# Shaping a nanobody against Escherichia coli YrdB

The starting design is a nanobody that sets its three binding loops, CDR1 to CDR3, against a largely helical face of YrdB, an uncharacterized protein from Escherichia coli.

Target sequence: MNQAIQFPDREEWDENKKCVCFPALVNGMQLTCAISGESLAYRFTGDTPEQWLASFRQHRWDLEEEAENLIQEQSEDDQGWVWLP

Starting design: EVQLVESGGGVVQPGRSLRLSCAASGFTFRIHSMHWVRQAPGKGLEWIGNIFSLGGTKYNPSLKSLVTISRDDSTNTLYLQMNSLRAEDTAIYYCARRDGGRGRRGDVGAFAYWGKGTLVTVSS

The predicted pose of the binder on its target:
């Protein structure tokens, strides 16, 4: 499926889900992409949400490219969120 | 500081296979996506594919049946396996890394770090 996917320059820590969330615009509709603090720690180290946000920002393009792949594979959860591993 | 050194190029006959290597140093290799790019004589740069830090791969659709990218994080080495080589695969092959700025598949201007390249010549 050919989709127009854009990533706004926004991210935030979600305390309830323990993840960094960032939006994707898919054909103009917003999806939420997420990567858990645990996954960020495994990939890039770090012990705090502030450190995990910094890691996301430092590797943003790689992580957005992974999210783009998952969106193209239609890998949303029951809430419509796309989770990076 | 960041260094990428490609090797394994040379003259090969059509239909043969070749594996290229890229030795990385000066950065934490395992946490970065790594890319292969090539440039045929008189042509522009062509993105071949990438491998993500956790091992997933993405390929230029026109090349995906011919190439496989892998990595060995214990030796900081990136690999490109090329099969069924054709004369049109003659090119200088580069490994590359982004610096965290904007970039998409096929956007070769976004790569901040490049190797010197290794020449592959496919000839009878």
């Amino acid at each position: 499926m050919n989709q127009a996917i854009q990533f706004p320059d926004r991210e935030e820590w979600d305390e309830n889900k323990k993840c960094v969330c960032f939006p994707a615009l898919v054909n103009g509709m917003q999806l939420t992409c997420a990567i858990s603090g645990e996954s960020l720690a495994y990939r890039f180290t770090g012990d705090t949400p502030e450190q995990w946000l910094a890691s996301f920002r430092q590797h943003r393009w790689d992580l957005e490219e992974e999210a783009e792949n998952l969106i193209q594979e239609q890998s949303e959860d029951d809430q419509g969120w796309v989770w990076l591993p | 500081e960041v260094q990428l050194v490609e090797s394994g190029g040379g003259v090969v006959q059509p239909g043969r296979s070749l594996r290229l290597s890229c030795a990385a140093s000066g950065f934490t290799f395992r946490i970065h996506s790594m890319h292969w790019v090539r440039q045929a004589p008189g042509k522009g740069l062509e993105w071949i594919g990438n491998i993500f830090s956790l091992g997933g791969t993405k390929y230029n659709p026109s090349l995906k049946s011919l190439v496989t990218i892998s990595r060995d994080d214990s030796t900081n080495t990136l690999y490109l396996q090329m099969n069924s080589l054709r004369a049109e695969d003659t090119a200088i092959y580069y490994c590359a890394r982004r610096d965290g700025g904007r970039g998409r598949r096929g956007d070769v201007g976004a790569f901040a770090y490049w190797g010197k390249g290794t020449l592959v010549t496919v000839s009878s």

Residues are numbered sequentially along each chain, not by an antibody scheme. All structures and binding outcomes here are computed predictions, not measurements.

In CDR1, Arg30 hydrogen-bonds to the backbone of target Arg43, Ile31 rests against target Phe44 and His59, and Ser33 meets target Asp62 through packing and a backbone hydrogen bond. In CDR2, Phe52 lies over target Glu65 and Glu66, and Leu54 against target Arg43 and Pro85. From CDR3, Arg98 and Ala110 lean on target Trp61.

## Trial 1: I31T, K58N and G103W

Q: What happens with a replacement in each loop: I31T, K58N and G103W?

A: Predicted binding is reduced, and the starting design stays. Beforehand, Ile31 packs against target Phe44 and His59, while Lys58 and Gly103 only graze target Asn69 and Trp61, respectively. Afterward the binder cannot be placed reliably, and no single replacement can be blamed.

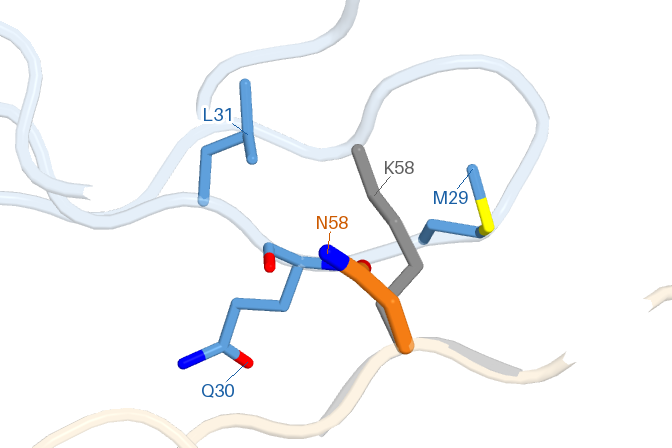
K58N near target Met29, Gln30 and Leu31, with the old binder laid onto the new pose, the old side chain gray, the new one orange and target residues blue. These views use one predicted model apiece and draw its polar contacts as dashes; only those that persist from model to model count as bonds in the text.

## Trial 2: K58L, G100I and G103L

Q: How does the starting design respond to the hydrophobic replacements K58L, G100I and G103L?

A: It is predicted to bind worse, so they are dropped. The original residues brush target Asn69, Gln58 and Trp61, whereas the variant's pose is uncertain. Losing glycines may restrict how CDR3 bends, but the effects cannot be separated.

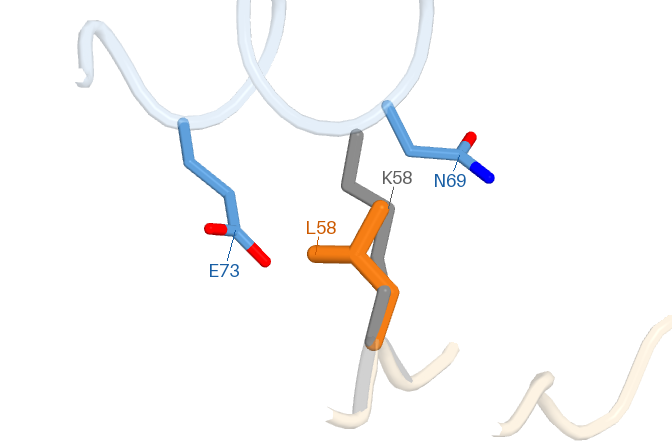
K58L near target Asn69 and Glu73, with the old binder overlaid on the new pose.

## Trial 3: A110I

Q: What does A110I, a larger side chain in CDR3, do?

A: The modelled interaction gets weaker, and alanine stays. Ala110 sits against target Trp61; with isoleucine, no dependable pose emerges. There may be too little room beside the ring in this design.

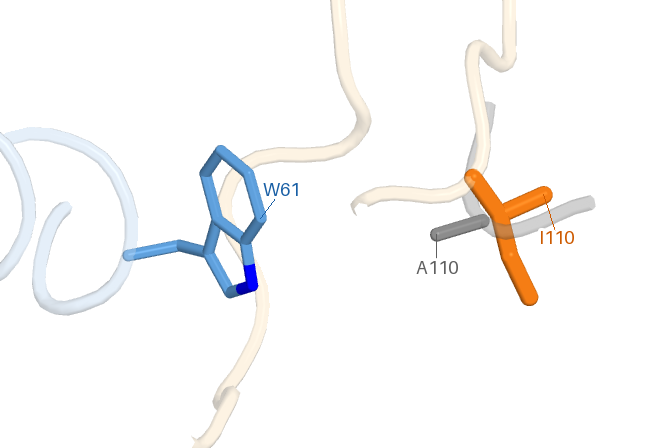
A110I beside target Trp61.

## Trial 4: G103P

Q: What if G103P puts a rigid residue at a flexible point in CDR3?

A: Predicted binding is greatly improved, making this the best design so far. Where glycine skims target Trp61, Pro103 packs against it. Neighboring binder Arg102 gains a hydrogen bond to the backbone of target Phe7, plus packing and a salt bridge with target Glu64. Proline's ring suits an aromatic face, and its restricted backbone may hold the loop in a useful shape.

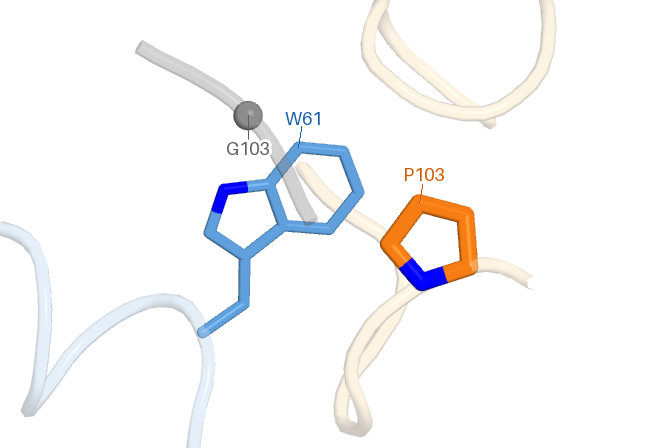
G103P beside target Trp61, with the old binder overlaid on the new pose.

## Trial 5: I31T, S33A and K58R

Q: With Pro103 in place, what comes of I31T, S33A and K58R?

A: The combination is computed to be favorable and is carried forward. Thr31 still touches target Phe44 and makes a backbone hydrogen bond to target His59. Ala33 preserves serine's contacts with target Asp62. Arg58 stays against target Asn69, trading lysine's hydrogen bond to target Gln72 for salt bridges with target Glu65 and Glu68.

Elsewhere, binder Arg102 no longer sits close to the like charge of target Arg60 or packs against target Glu64, and Pro103 eases off target Trp61. The new charge pairing plausibly helps, though no replacement is tested alone.

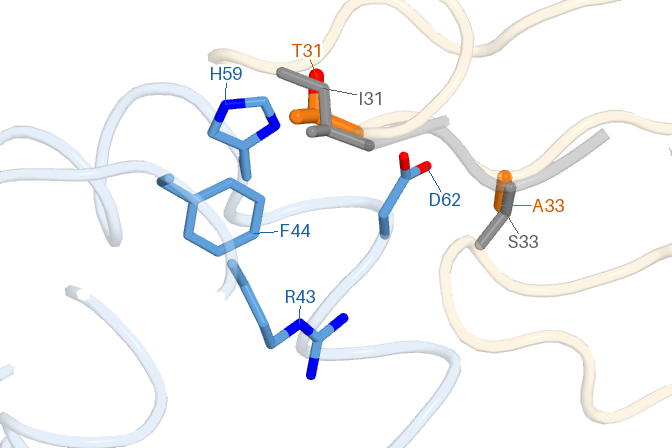
I31T and S33A with target Arg43, Phe44, His59 and Asp62.

## Trial 6: A33H

Q: How does A33H, which brings a ring into CDR1, fare?

A: It is predicted to destabilize the complex severely, so Ala33 remains. Alanine nestles against target Asp62 and hydrogen-bonds to it through the backbone, while histidine leaves the pose unresolved. Serine and alanine both fit here, suggesting that this close approach needs a small residue.

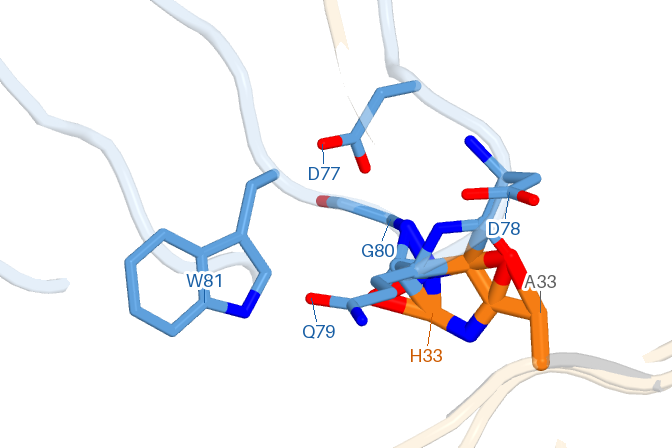
A33H near target Asp77 through Trp81, with the old binder overlaid on the new pose.

## Trial 7: R98P

Q: What does another CDR3 proline, R98P, do?

A: The modelled interaction gets much weaker, and Arg98 is retained. Arginine lies against target Trp61 and now also pairs with target Glu65. The proline variant has no trustworthy pose, probably because it lacks that reach and charge, and perhaps because it distorts the backbone.

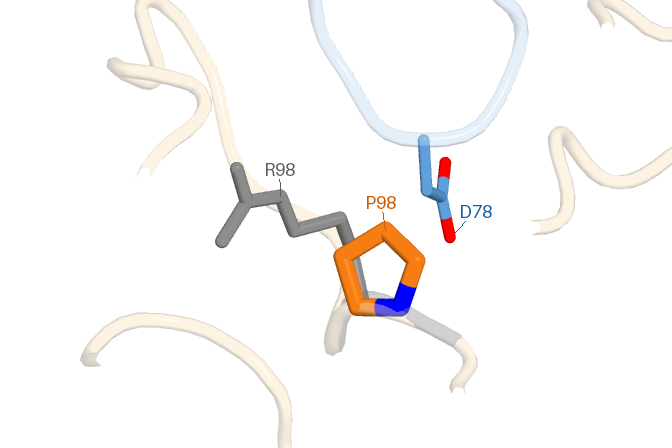
R98P near target Asp78, with the old binder overlaid on the new pose.

## Trial 8: H35T

Q: Binder His35, in CDR1, only grazes target Glu65. What follows from H35T?

A: Predicted binding is sharply reduced, so histidine stays. Thr35 brushes target Trp61 in a shifted pose. Binder His32 now packs against target His59, and binder Asn50 and Phe52 against Trp61, but Ala33 loses its hold on target Asp62 and Phe52 leaves target Glu66. Despite little direct contact, His35 may help position the loops.

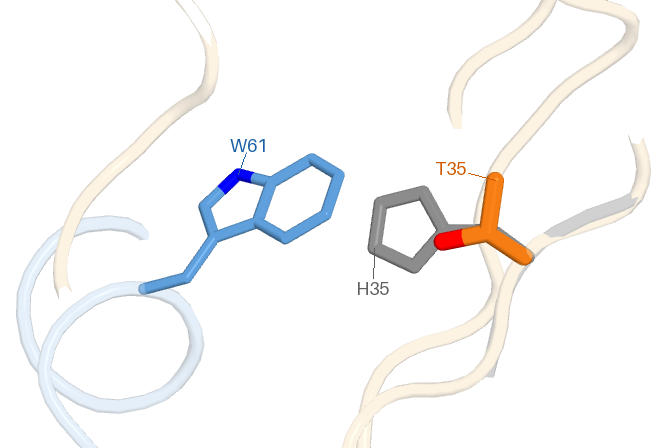
H35T near target Trp61, with the old binder overlaid on the new pose.

## Trial 9: P103E

Q: What if P103E swaps the CDR3 proline for an acidic residue?

A: Predicted binding is essentially unchanged, and proline is kept. In this design Pro103 only skims target Asp9 and Arg60. Glu103 packs against target Trp61, but binder Gly100 loses its backbone hydrogen bond with Arg60. The gain and loss may cancel.

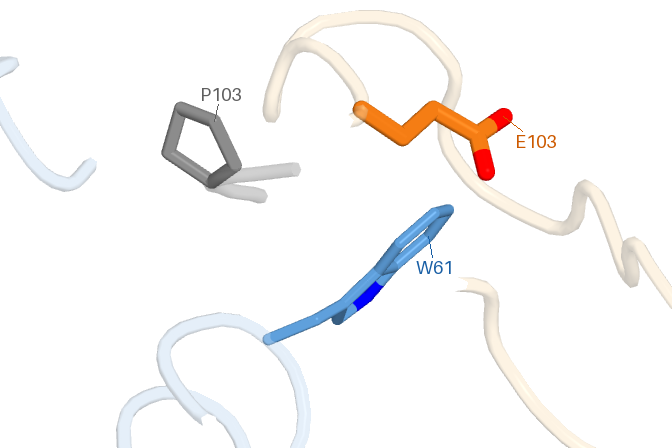
P103E beside target Trp61, with the old binder overlaid on the new pose.

## Trial 10: D99R

Q: How does reversing a CDR3 charge with D99R affect the complex?

A: The modelled interaction gets stronger, and Arg99 joins the best design so far. Old and new side chains both rest on target Trp61, so the contact changes lie nearby. Binder Gly101 gains a backbone hydrogen bond with Trp61 as Gly100 loses its own with target Arg60, and binder Arg102 gains packing and a salt bridge with target Asp9. A rearranged, more positive loop may suit this acidic surface.

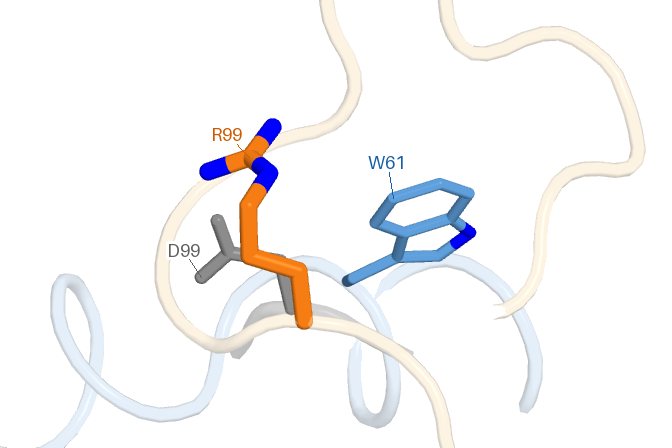
D99R beside target Trp61.

## Trial 11: G56R

Q: Does G56R, a long, charged side chain in CDR2, make a difference?

A: The variant is predicted to bind about equally well and is not adopted. Gly56 has no consistent partner, whereas Arg56 hydrogen-bonds to target Asn69, touches target Leu70 and forms a salt bridge with target Glu73. Binder Thr31 also regains a backbone hydrogen bond to target His59. These added contacts do not explain the neutral outcome.

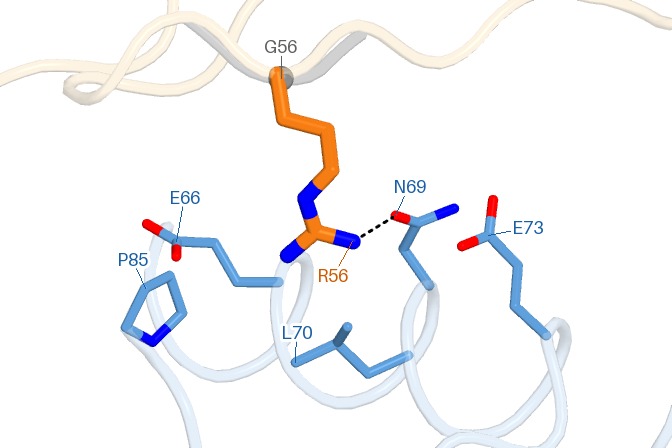
G56R with target Glu66, Asn69, Leu70, Glu73 and Pro85.

## Trial 12: A110G

Q: What happens when A110G removes a methyl group from CDR3?

A: Predicted binding hardly moves, and alanine stays. By now Ala110 only brushes target Trp61, as does glycine. Backbone hydrogen bonds are gained at binder Gly100 and lost between Gly101 and target Gln58, while binder His32 settles against target His59 and binder Asp107 leaves Trp61. These exchanges seem to balance.

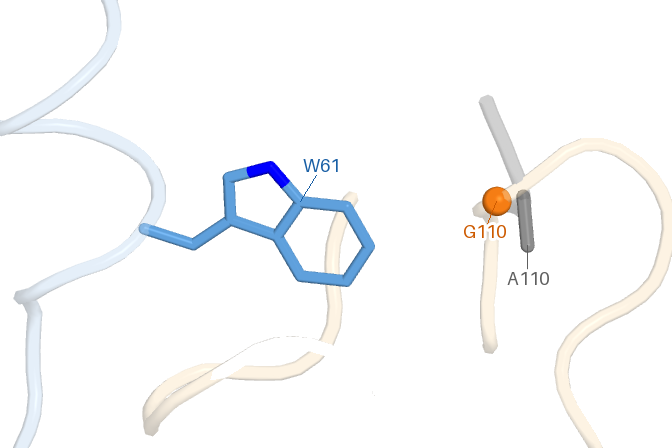
A110G near target Trp61.

## Trial 13: R98H

Q: How does a histidine ring serve at the base of CDR3, through R98H?

A: The replacement is computed to be highly unfavorable and is discarded. Arginine's packing on target Trp61 and salt bridge to target Glu65 give way to an uncertain pose. Shorter and mostly neutral, histidine probably cannot do both jobs.

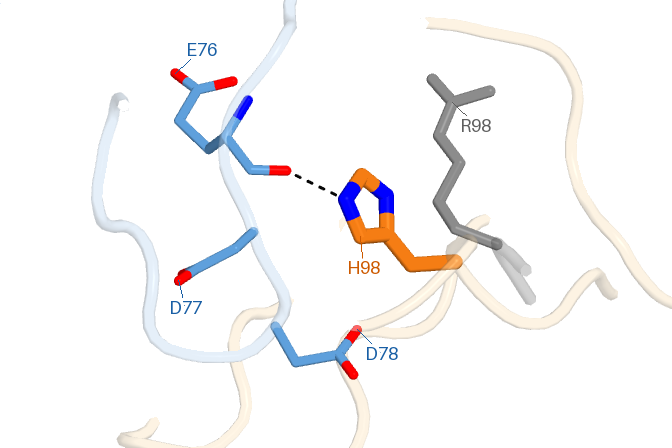
R98H near target Glu76, Asp77 and Asp78, with the old binder overlaid on the new pose.

## Trial 14: R98F

Q: And what of R98F, which offers target Trp61 a nonpolar aromatic partner?

A: This variant is predicted to bind far worse, so Arg98 remains. Phenylalanine cannot replace the salt bridge to target Glu65, and no reliable placement results. Taken with proline and histidine, this suggests the site favors length combined with positive charge.

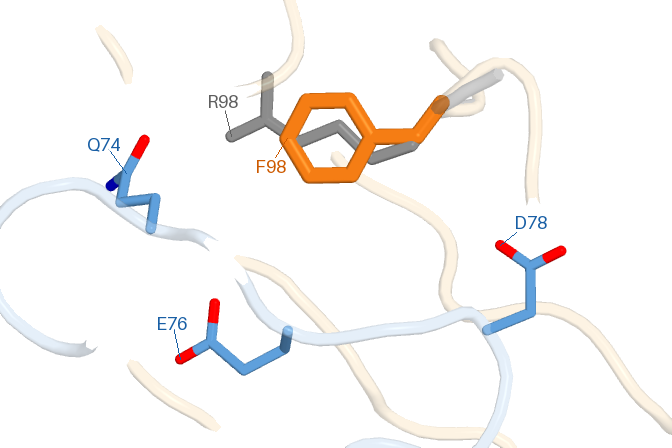
R98F near target Gln74, Glu76 and Asp78, with the old binder overlaid on the new pose.

## Trial 15: R58Y

Q: What is the effect of R58Y in CDR2?

A: It is predicted to destabilize the complex, and arginine is kept. Tyr58 still lies against target Asn69 and hydrogen-bonds to target Gln72, but lacks the salt bridges to target Glu65 and Glu68. Binder Phe52 also leaves Asn69. New contacts from Leu54 to target Tyr42 and Arg102 to target Glu64 apparently cannot compensate.

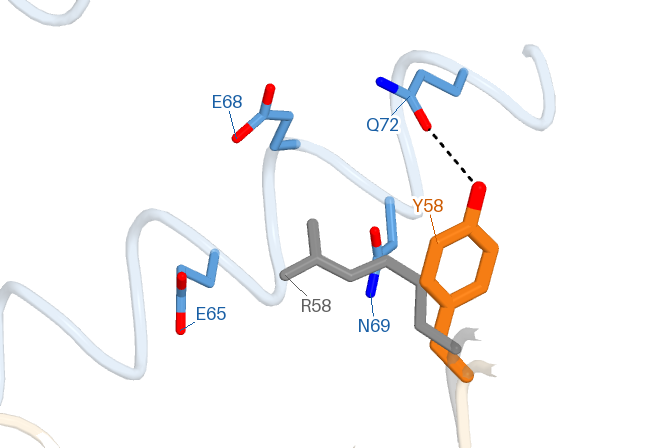
R58Y with target Glu65, Glu68, Asn69 and Gln72.

## Trial 16: A110V

Q: How does CDR3 take the branched side chain of A110V?

A: The modelled interaction stays about as strong, and Ala110 remains. Both residues merely graze target Trp61, though binder Arg102 gains a salt bridge with target Glu64. The contrast with isoleucine could reflect valine's smaller size or the changes made since that trial.

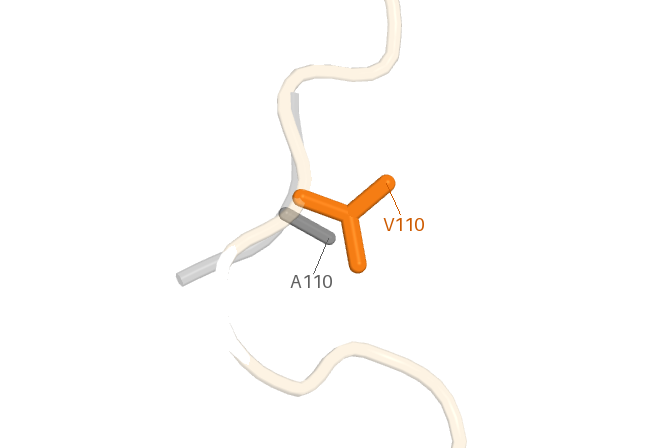
A110V, with no target residue close enough to be drawn.

## Trial 17: P103I

Q: What if P103I exchanges proline's ring for a branched hydrocarbon?

A: Predicted binding is greatly reduced, so proline stays. Pro103 now rests against target Trp61 and Glu64, while the isoleucine variant has no clear pose. Glutamate is tolerated in an earlier design, so the trouble may be branching next to the backbone, or a loop that has come to depend on proline.

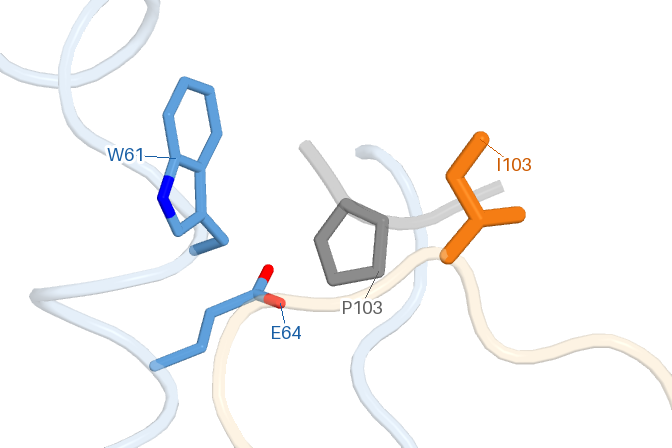
P103I with target Trp61 and Glu64.

## Trial 18: H32L

Q: What does H32L, a nonpolar replacement in CDR1, bring?

A: The modelled interaction gets far weaker, and His32 is retained. Histidine only lightly touches target His59 and Asp62, yet with leucine the binder's position becomes uncertain. Such faint contacts do not explain the loss; His32 may support the loop's shape.

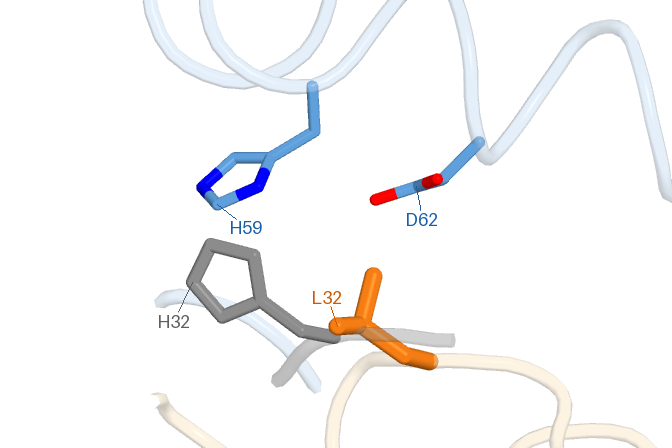
H32L with target His59 and Asp62.

## The final design and what YrdB asks of a binder

The best design overall comes from trial 10 and carries I31T, S33A, K58R, D99R and G103P. It is predicted to bind far better than the start, with a confidently modelled interface.

Final design: EVQLVESGGGVVQPGRSLRLSCAASGFTFRTHAMHWVRQAPGKGLEWIGNIFSLGGTRYNPSLKSLVTISRDDSTNTLYLQMNSLRAEDTAIYYCARRRGGRPRRGDVGAFAYWGKGTLVTVSS

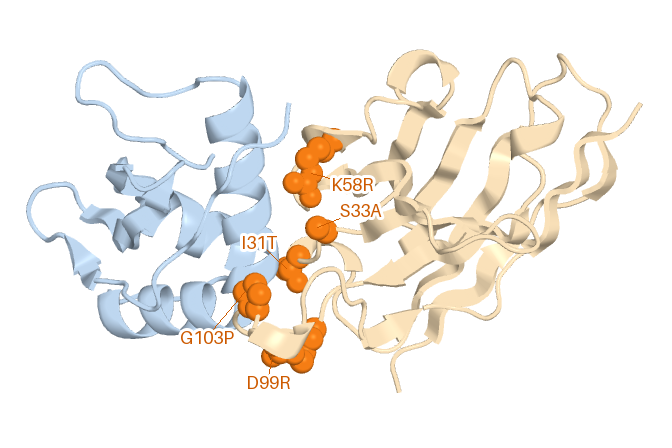
The final complex, with the target pale blue, the binder pale orange and side chains that differ from the start as orange spheres.

The predictions favor a CDR3 that gathers around target Trp61, here using Arg98, Arg99, Pro103 and Asp107. They also favor long, positive side chains facing the target's acids: binder Arg98 at Glu65, Arg58 at Glu65 and Glu68, and Arg102 at Asp9. An extra salt bridge is no guarantee, however, as G56R shows.

Alongside these, the favored design has a small residue at binder position 33, whose backbone reaches target Asp62, and Thr31 against target Phe44. Phe52 and Leu54 supply nonpolar packing from CDR2, and Ser53 hydrogen-bonds to target Arg43. Binder position 110 accepts glycine, alanine or valine.

The predictions argue against replacing binder Arg98 or Arg58, adding bulk at position 33, or placing isoleucine at 103 or, at least in the starting design, 110. They also favor keeping binder His32 and His35, which appear to matter far more than their slight contacts suggest.